A phenylalanine on a strand of the target, a PaaI family thioesterase from a Chrysiogenetes bacterium, lies beside an arginine and close to a short helix bearing proline, alanine and tyrosine. A two-helix minibinder of 67 residues was modelled against this site. All structures and changes in binding described here were computed, and none was measured.

Target sequence: MSKHANNPAVAYFPGVPFHQHLGVEILETADDYVKMRLPHKKELTGGGDAYHGGVVASLMDCAGSLACYCGHDLSKGFRGSTVTLTIQYISAARGENLIAEGQVNKRGKELIFSDVTITTESEGRLIAKGVLVYRLV

Starting binder: SNMTEEEREERREELREEFRNFKKQIRIIEKRMAKSGDPDEDEQGMLFIRAMVKRMREIKEELRRLQ

Folding the sequences together gives this model.
Amino acid sequence: MSKHANNPAVAYFPGVPFHQHLGVEILETADDYVKMRLPHKKELTGGGDAYHGGVVASLMDCAGSLACYCGHDLSKGFRGSTVTLTIQYISAARGENLIAEGQVNKRGKELIFSDVTITTESEGRLIAKGVLVYRLV
Amino acid sequence: SNMTEEEREERREELREEFRNFKKQIRIIEKRMAKSGDPDEDEQGMLFIRAMVKRMREIKEELRRLQ
């Protein structure tokens, strides 16, 4: 169990239908940080058996946005939305689980800035990197 | 289960702390929603509260099994 399993966004996360469809799992949370696993499923592939780029983007949004709630002072706001997500698709992945790690870099008044890195679970090969700007009010 | 009584008591204290924390977080969200006055802004807060209440019920059931 993660040490921050009791914040409202972590509590809400597993009940979201899209997260259930993806099969994404929270592995660890800490202040400013989340680690997630996306177990491989054939339904998540695009052409040539690689993960669909939209799936990679969805995982990145999940990790980056949830990290913004980790260690967040709810009295400053709880209503969240993604403002921007910028992704570098670096390498394809096939037939194995992905790991996403979201890390907050800056907490502004309303805008929180996080990085996400996606790697393969087996050897940690870099699949994608991105930055997320998240509004919490 | 294979838990020692020391491990069981540690787990009980974790669950009690989690329960108290969710109660506090619900109050914070409710207070902020009350200030808003915009019902469209309440939806995410209500979804969060519902999830926390569900977890709190699960905590109470787990505590009952650990008695």

The binder's first helix ran past target Asn6, Pro8, Leu74 and Phe78, while its second faced target Tyr12 and Arg79. Each round edited the parent sequence, the best binder so far, and was compared with it.

## Round 1: Arg32Val/Ser36Thr/Gln44Met

Binder Arg32 hydrogen-bonded to the target backbone at Ser75, Lys76 and Val137, but lay near the like-charged Arg79. Ser36 grazed that arginine, and Gln44 leaned on it while bonding to the backbone of target Gly80. The variant was classed as affinity-reducing in the prediction. Val32 touched target Ser75 and Phe78, Met44 touched Phe78, and Thr36 made no lasting contact. The new nonpolar contacts may not have repaid the combined loss of hydrogen bonds.

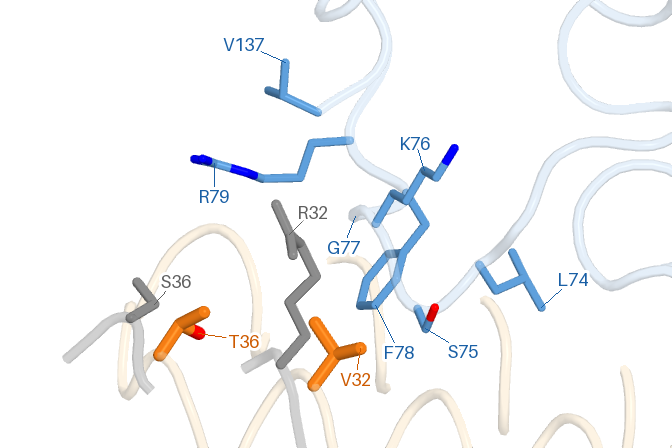
Arg32Val and Ser36Thr near target Ser75, Phe78 and Arg79, with old side chains gray, new ones orange and target residues blue. In every panel, a dashed line is a polar contact in that particular model; the text follows the consensus of the predictions, so the two can differ.

## Round 2: Ile29Tyr/Gly45Val

Binder Ile29 bridged target Pro8 and Phe78, and Gly45 brushed Phe78 from the second helix. I read the prediction as a large loss for binding. Tyr29 reached only Pro8, Val45 met Phe78, and binder Ile28 left target Leu74 and Ser75. The added bulk probably displaced the first helix.

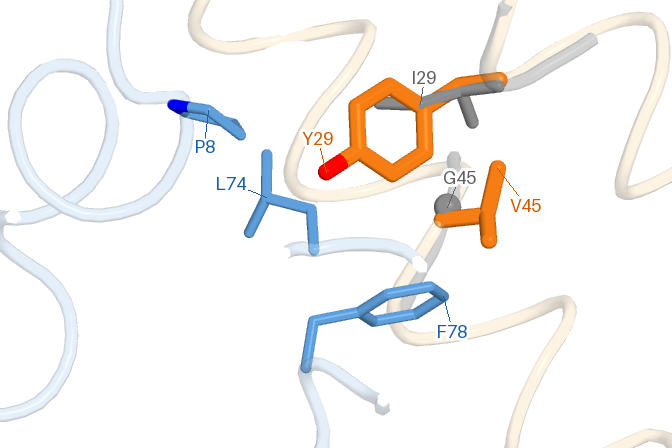
Ile29Tyr/Gly45Val near target Pro8, Leu74 and Phe78, with the old binder laid onto the new pose.

## Round 3: Phe22Tyr/Gln25Leu/Pro39Gly

Binder Phe22 rested against target Asn6 and Ala11, Gln25 bonded to the Asn6 backbone and touched Leu74, and Pro39 had no regular partner. Modelling suggested poorer binding. Tyr22 bonded to the Asn6 backbone and touched Pro8 instead of Ala11, while Leu25 met Leu74 and Ser75. Binder Ile28 and Ile29 each gave up contact, suggesting a less snug helix.

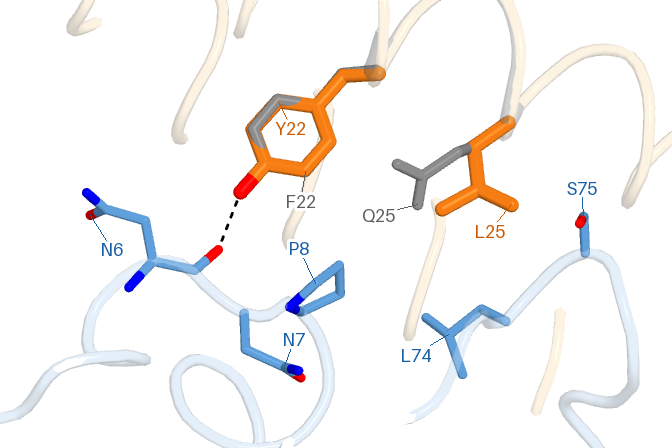
Phe22Tyr/Gln25Leu near target Asn6, Pro8 and Leu74, with the old binder laid onto the new pose.

## Round 4: Glu18Leu/Phe22Gln

Binder Glu18 and Phe22 both touched target Asn6, and the ring also covered Ala11. The complex was predicted to be much less tight than the parent's. Both new residues still met Asn6, but Gln22 missed Ala11, perhaps because a flexible amide covers a methyl group less well than a ring does.

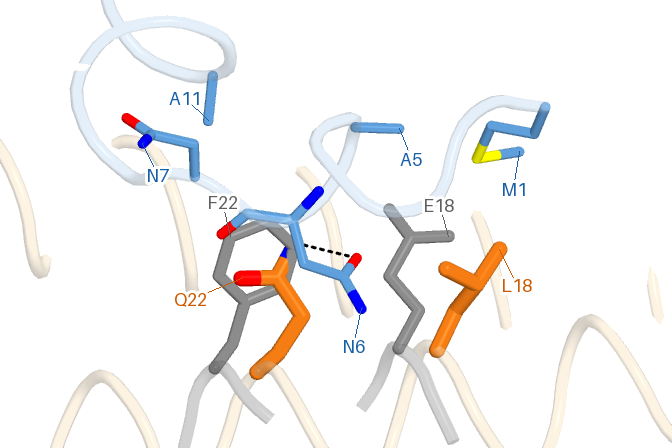
Phe22Gln and Glu18Leu near target Asn6 and Ala11.

## Round 5: Phe22Arg/Ala51Leu

Binder Phe22 and Ala51 flanked target Ala11 from different helices, with Ala51 also touching Tyr12. The variant was expected to bind far less avidly. It could not be placed reliably on the target, so its contacts are unknown. Either charge or crowding at this nonpolar patch could be responsible.

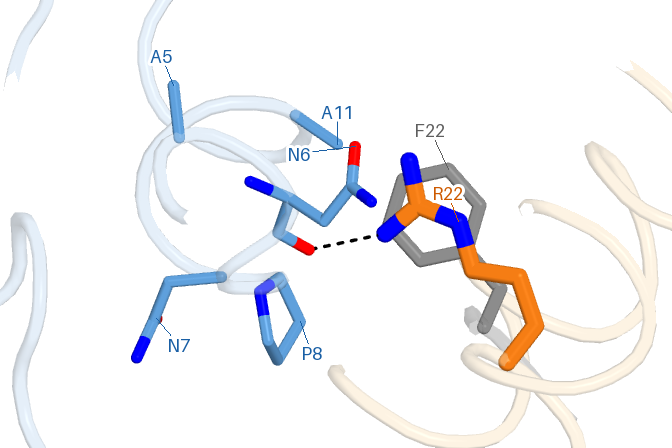
Phe22Arg near target Asn6, Pro8 and Ala11.

## Round 6: Gln25Asn/Ile29Arg/Leu47Gln

Binder Gln25 touched target Asn6 and Leu74, Ile29 spanned Pro8 and Phe78, and Leu47 lay against Tyr12. Under these edits, predicted affinity fell sharply. No dependable binding mode emerged, plausibly because polar groups had replaced hydrocarbon contacts on both helices.

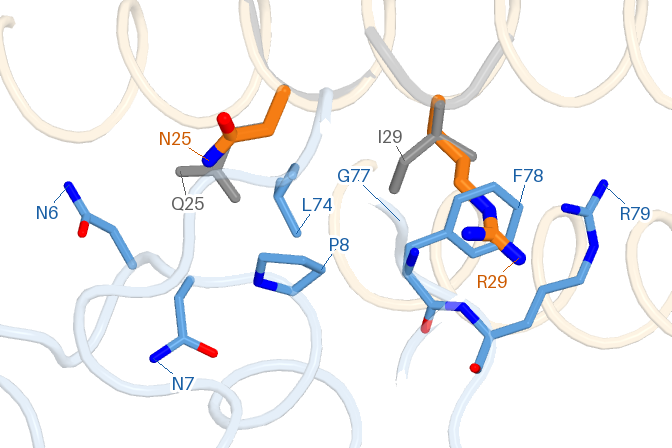
Gln25Asn and Ile29Arg near target Asn6, Pro8 and Phe78, with the variant laid onto the earlier design's pose.

## Round 7: Glu18Gln/Phe22Leu/Ile28Asn

Binder Glu18 and Phe22 adjoined target Asn6, while Ile28 covered Leu74 and Ser75. The computed classification was strongly affinity-reducing. The binder's position became uncertain, possibly because nonpolar surface was removed at separate points along its first helix.

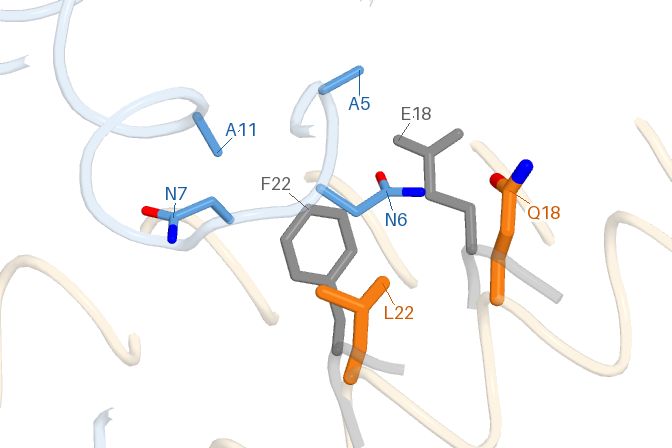
Phe22Leu and Glu18Gln near target Asn6 and Ala11.

## Round 8: Phe22Ser/Phe48Tyr

Binder Phe22 covered target Asn6 and Ala11, and Phe48 sat in a pocket formed by target Pro8, Ala9, Tyr12, Tyr69 and Phe78. I took the modelled result as a loss for binding. Tyr48 kept all the pocket contacts, whereas Ser22 offered only a hydrogen bond to Asn6. The missing ring may explain the loss, although burying the tyrosine hydroxyl could also have been costly.

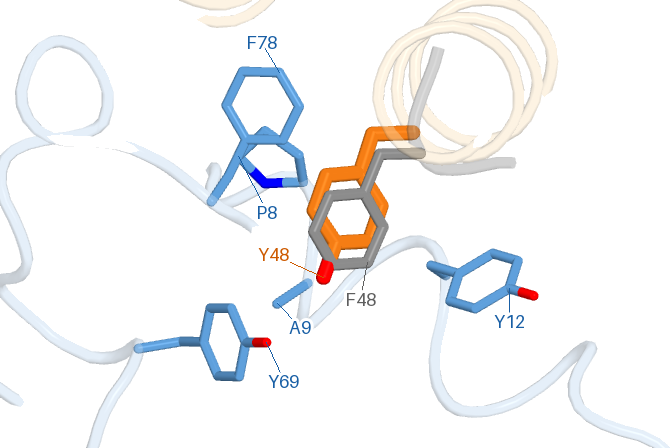
Phe48Tyr among target Pro8, Ala9, Tyr12, Tyr69 and Phe78.

## Round 9: Phe22Tyr/Arg32Val/Phe48Asp

Binder Phe22 touched target Ala11, Arg32 bonded to the target backbone, and Phe48 filled the pocket. The calculation suggested much poorer binding. No trustworthy arrangement was found. Asp48 is the likeliest cause, since nonpolar walls compensate poorly for stripping water from a carboxylate.

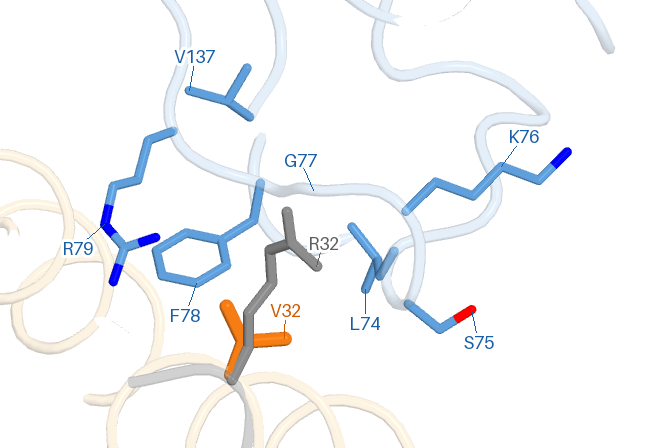
Arg32Val near target Ser75, Phe78 and Arg79, with the variant laid onto the earlier design's pose.

## Round 10: Gln25Glu/Arg32Ile

Binder Gln25 and Arg32 both hydrogen-bonded to the target backbone, at Asn6 and around Ser75 respectively. The modelled complex was less tight than the parent's. Both sets of bonds disappeared, leaving Glu25 against target Leu74 and Ile32 against Ser75 and Phe78. The contacts do not reveal which edit mattered more.

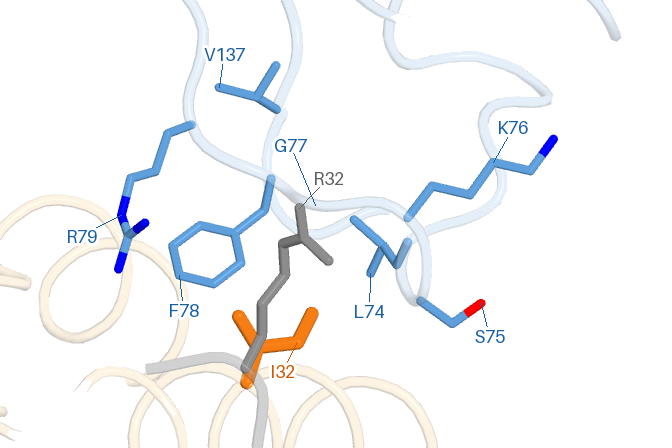
Arg32Ile near target Ser75, Phe78 and Arg79.

## Round 11: Gln25Trp/Arg32Val/Phe48Val

Binder Gln25 lay by target Asn6 and Leu74, Arg32 by Gly77 and Phe78, and Phe48 in the pocket. The variant was predicted to bind far less avidly. Its placement was unresolved. Valine would probably leave the pocket partly empty, while tryptophan might crowd the first helix.

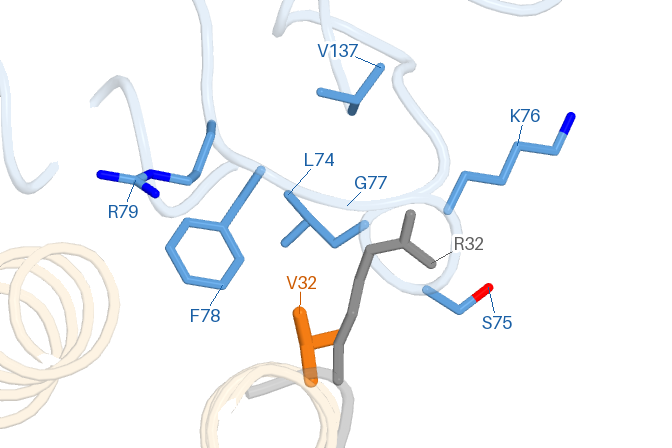
Arg32Val near target Ser75, Gly77 and Phe78.

## Round 12: Glu14Phe/Gln25Asp/Glu41Gln

Binder Glu14 had no consistent target contact, Gln25 met target Asn6 and Leu74, and Glu41 touched Arg79, bonding to it through its own backbone. Under these edits, predicted affinity rose, and the variant became the parent sequence. Asp25 gave up the Asn6 bond but lay against Pro8 and Leu74, where a shorter side chain may fit better. Neither Phe14 nor Gln41 engaged the target steadily, so the contacts explain little of the gain.

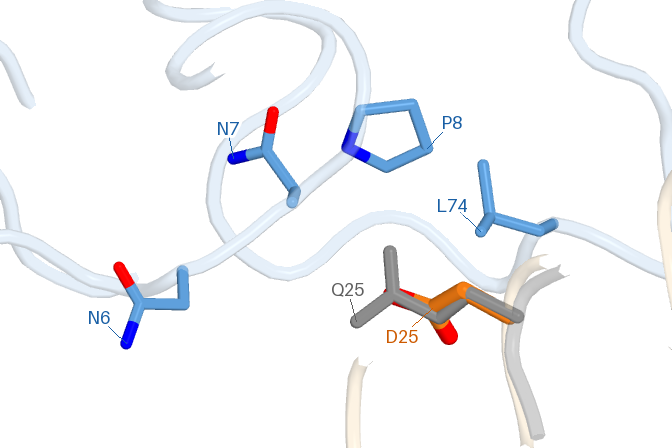
Gln25Asp near target Asn6, Pro8 and Leu74.

## Round 13: Phe19Tyr/Asp40Glu

Neither binder Phe19 nor Asp40 made lasting contact with the target. The prediction classed the pair as roughly affinity-neutral, and the parent was retained. Both replacements also stayed clear of the target, which probably explains the result.

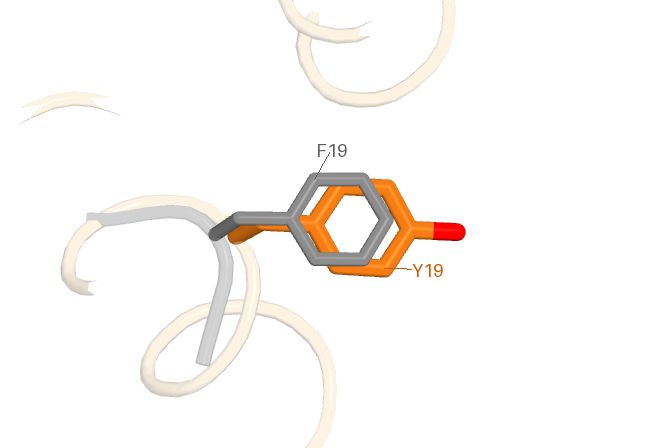
Phe19Tyr, with no target residue close enough to be drawn.

## Round 14: Ile29Gln/Gly45Asn

Binder Ile29 touched target Pro8 and Phe78, with Gly45 close to the same ring. The computed outcome was, in my reading, a large loss for binding. The model gave no reliable placement. As in round 2, the space beside Phe78 may not have tolerated losing isoleucine while glycine gained a side chain.

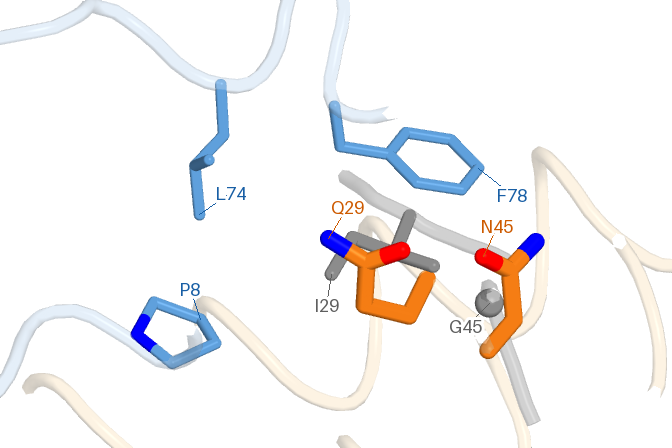
Ile29Gln/Gly45Asn near target Pro8, Leu74 and Phe78.

## Round 15: Phe22Ala/Asp25Asn

Binder Phe22 covered target Asn6 and Ala11, and Asp25 touched Pro8 and Leu74. Modelling pointed to poorer binding. Asn25 kept those contacts and added a bond to the Asn6 backbone, and binder Met52 and Arg55 also reached Asn6. Ala22, however, only skimmed it, so the lost ring probably outweighed these additions.

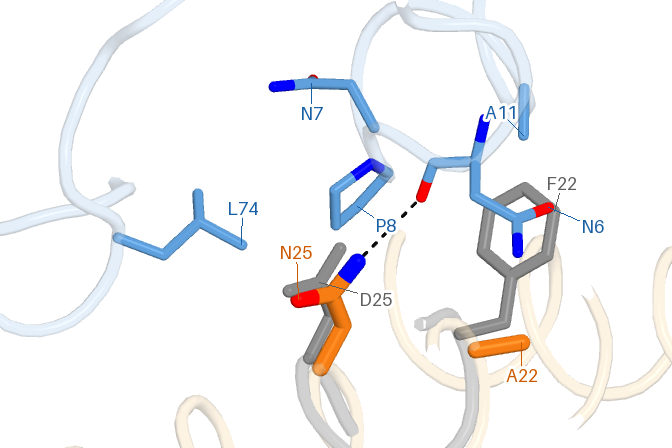
Asp25Asn and Phe22Ala near target Asn6, Pro8, Ala11 and Leu74.

## Round 16: Asp25Leu/Ser36Asp/Phe48His

Binder Asp25 adjoined target Pro8 and Leu74, Ser36 lay at the edge of Arg79, and Phe48 occupied the pocket. The complex was computed to be far less tight than the parent's. Asp36 formed a salt bridge with Arg79, but Leu25 lost Pro8, and His48 shifted to Leu74 and Phe78, bonding to the latter's backbone. Vacating most of the pocket probably cost more than the polar bonds returned.

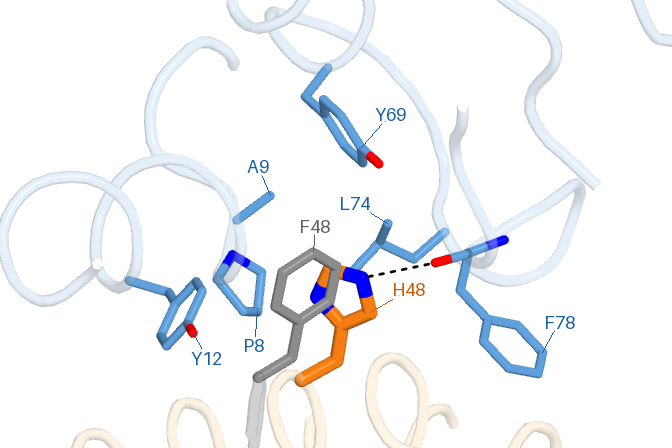
Phe48His near target Pro8, Tyr12, Leu74 and Phe78.

## Round 17: Asp25Trp/Phe48Trp

Binder Asp25 and Phe48 both touched target Pro8, with Phe48 also reaching Tyr12 and Phe78. The variant was expected to bind much less avidly. Trp25 spread onto target Ala5 and Asn7, but Trp48 lost Phe78 and binder Ala51 lost target Ala11. The larger rings may have held the surfaces apart.

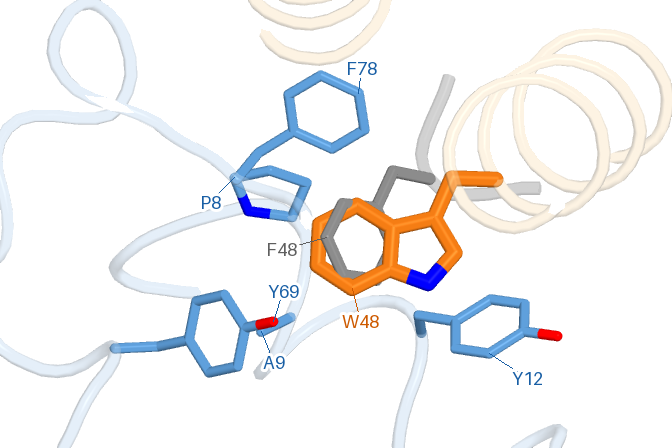
Phe48Trp among target Pro8, Ala9, Tyr12, Tyr69 and Phe78.

## Round 18: Ile29Val/Ala34Lys/Arg64Lys

Binder Ile29 spanned target Pro8 and Phe78, whereas Ala34 and Arg64 lacked regular target partners. Under these edits, modelled affinity moved downward. Neither lysine engaged the target, and Val29 kept Phe78 but lost Pro8, suggesting that isoleucine's extra carbon was needed to reach both.

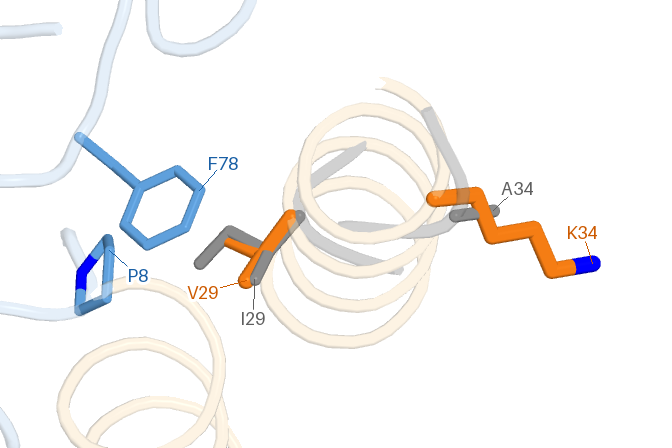
Ile29Val and Ala34Lys, with target Pro8 and Phe78.

## Round 19: Arg32Val/Asp40Glu

Binder Arg32 still bonded to the target backbone near the positively charged Arg79, and Asp40 made no steady contact. The pair was predicted to be affinity-enhancing and was carried forward. Val32 rested against target Ser75 and Phe78, while binder Glu40 and Asp38 formed salt bridges with Arg79, although Asp42 lost its own. Binder Gln41 gained a bond to the backbone of target Phe78.

Asp40Glu had made no steady contact in round 13, so removing Arg32 may have relieved repulsion and let these polar groups settle around Arg79. Arg32Val had previously appeared only in variants that fared worse, with different accompanying edits and on the earlier parent, so its value probably depended on context.

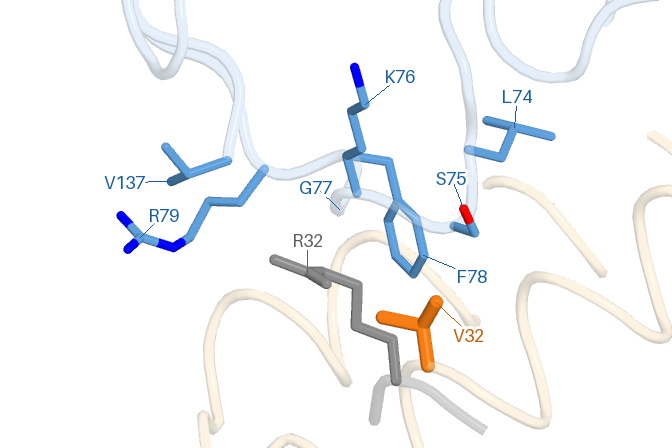
Arg32Val near target Ser75, Phe78, Arg79 and Val137.

## What the predictions favor

The best design overall was the round 19 variant, Glu14Phe/Gln25Asp/Arg32Val/Asp40Glu/Glu41Gln. It had a confidently modelled interface and was predicted to bind better than the starting binder.

Final binder: SNMTEEEREERREFLREEFRNFKKDIRIIEKVMAKSGDPEQDEQGMLFIRAMVKRMREIKEELRRLQ

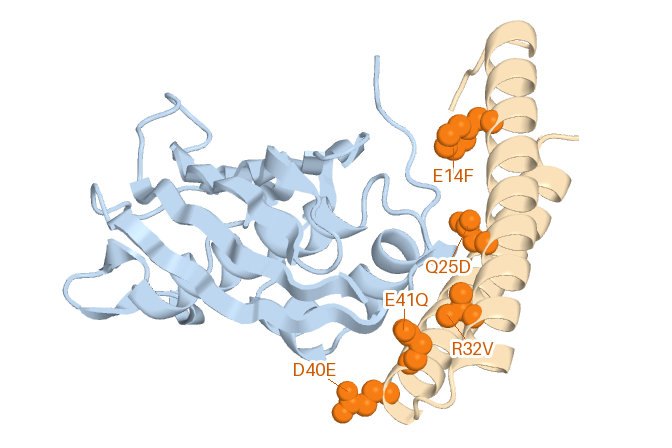
The whole final complex, with the target pale blue, the binder pale orange and the side chains that differ from the start as orange spheres.

The predictions favored a closely fitted nonpolar core: binder Phe48 in the pocket beside target Tyr12 and Phe78, Phe22 over target Asn6 and Ala11, and Ile29 between target Pro8 and Phe78. Every variant that replaced any of these fared worse, although each also carried other edits. Binder Ile28 covered target Leu74 and Ser75, Leu47 and Ala51 met target Tyr12, and Met52 touched target Pro8.

At the rim, the favored binder had a short Asp25, a compact Val32, acidic residues at 38 and 40 facing target Arg79, and Gln41 bonding to the target backbone. The predictions argued against polar or resized residues in the core, bulky residues at binder position 25 and a side chain at 45. Added hydrogen bonds and salt bridges did not rescue predicted binding when the core was disturbed.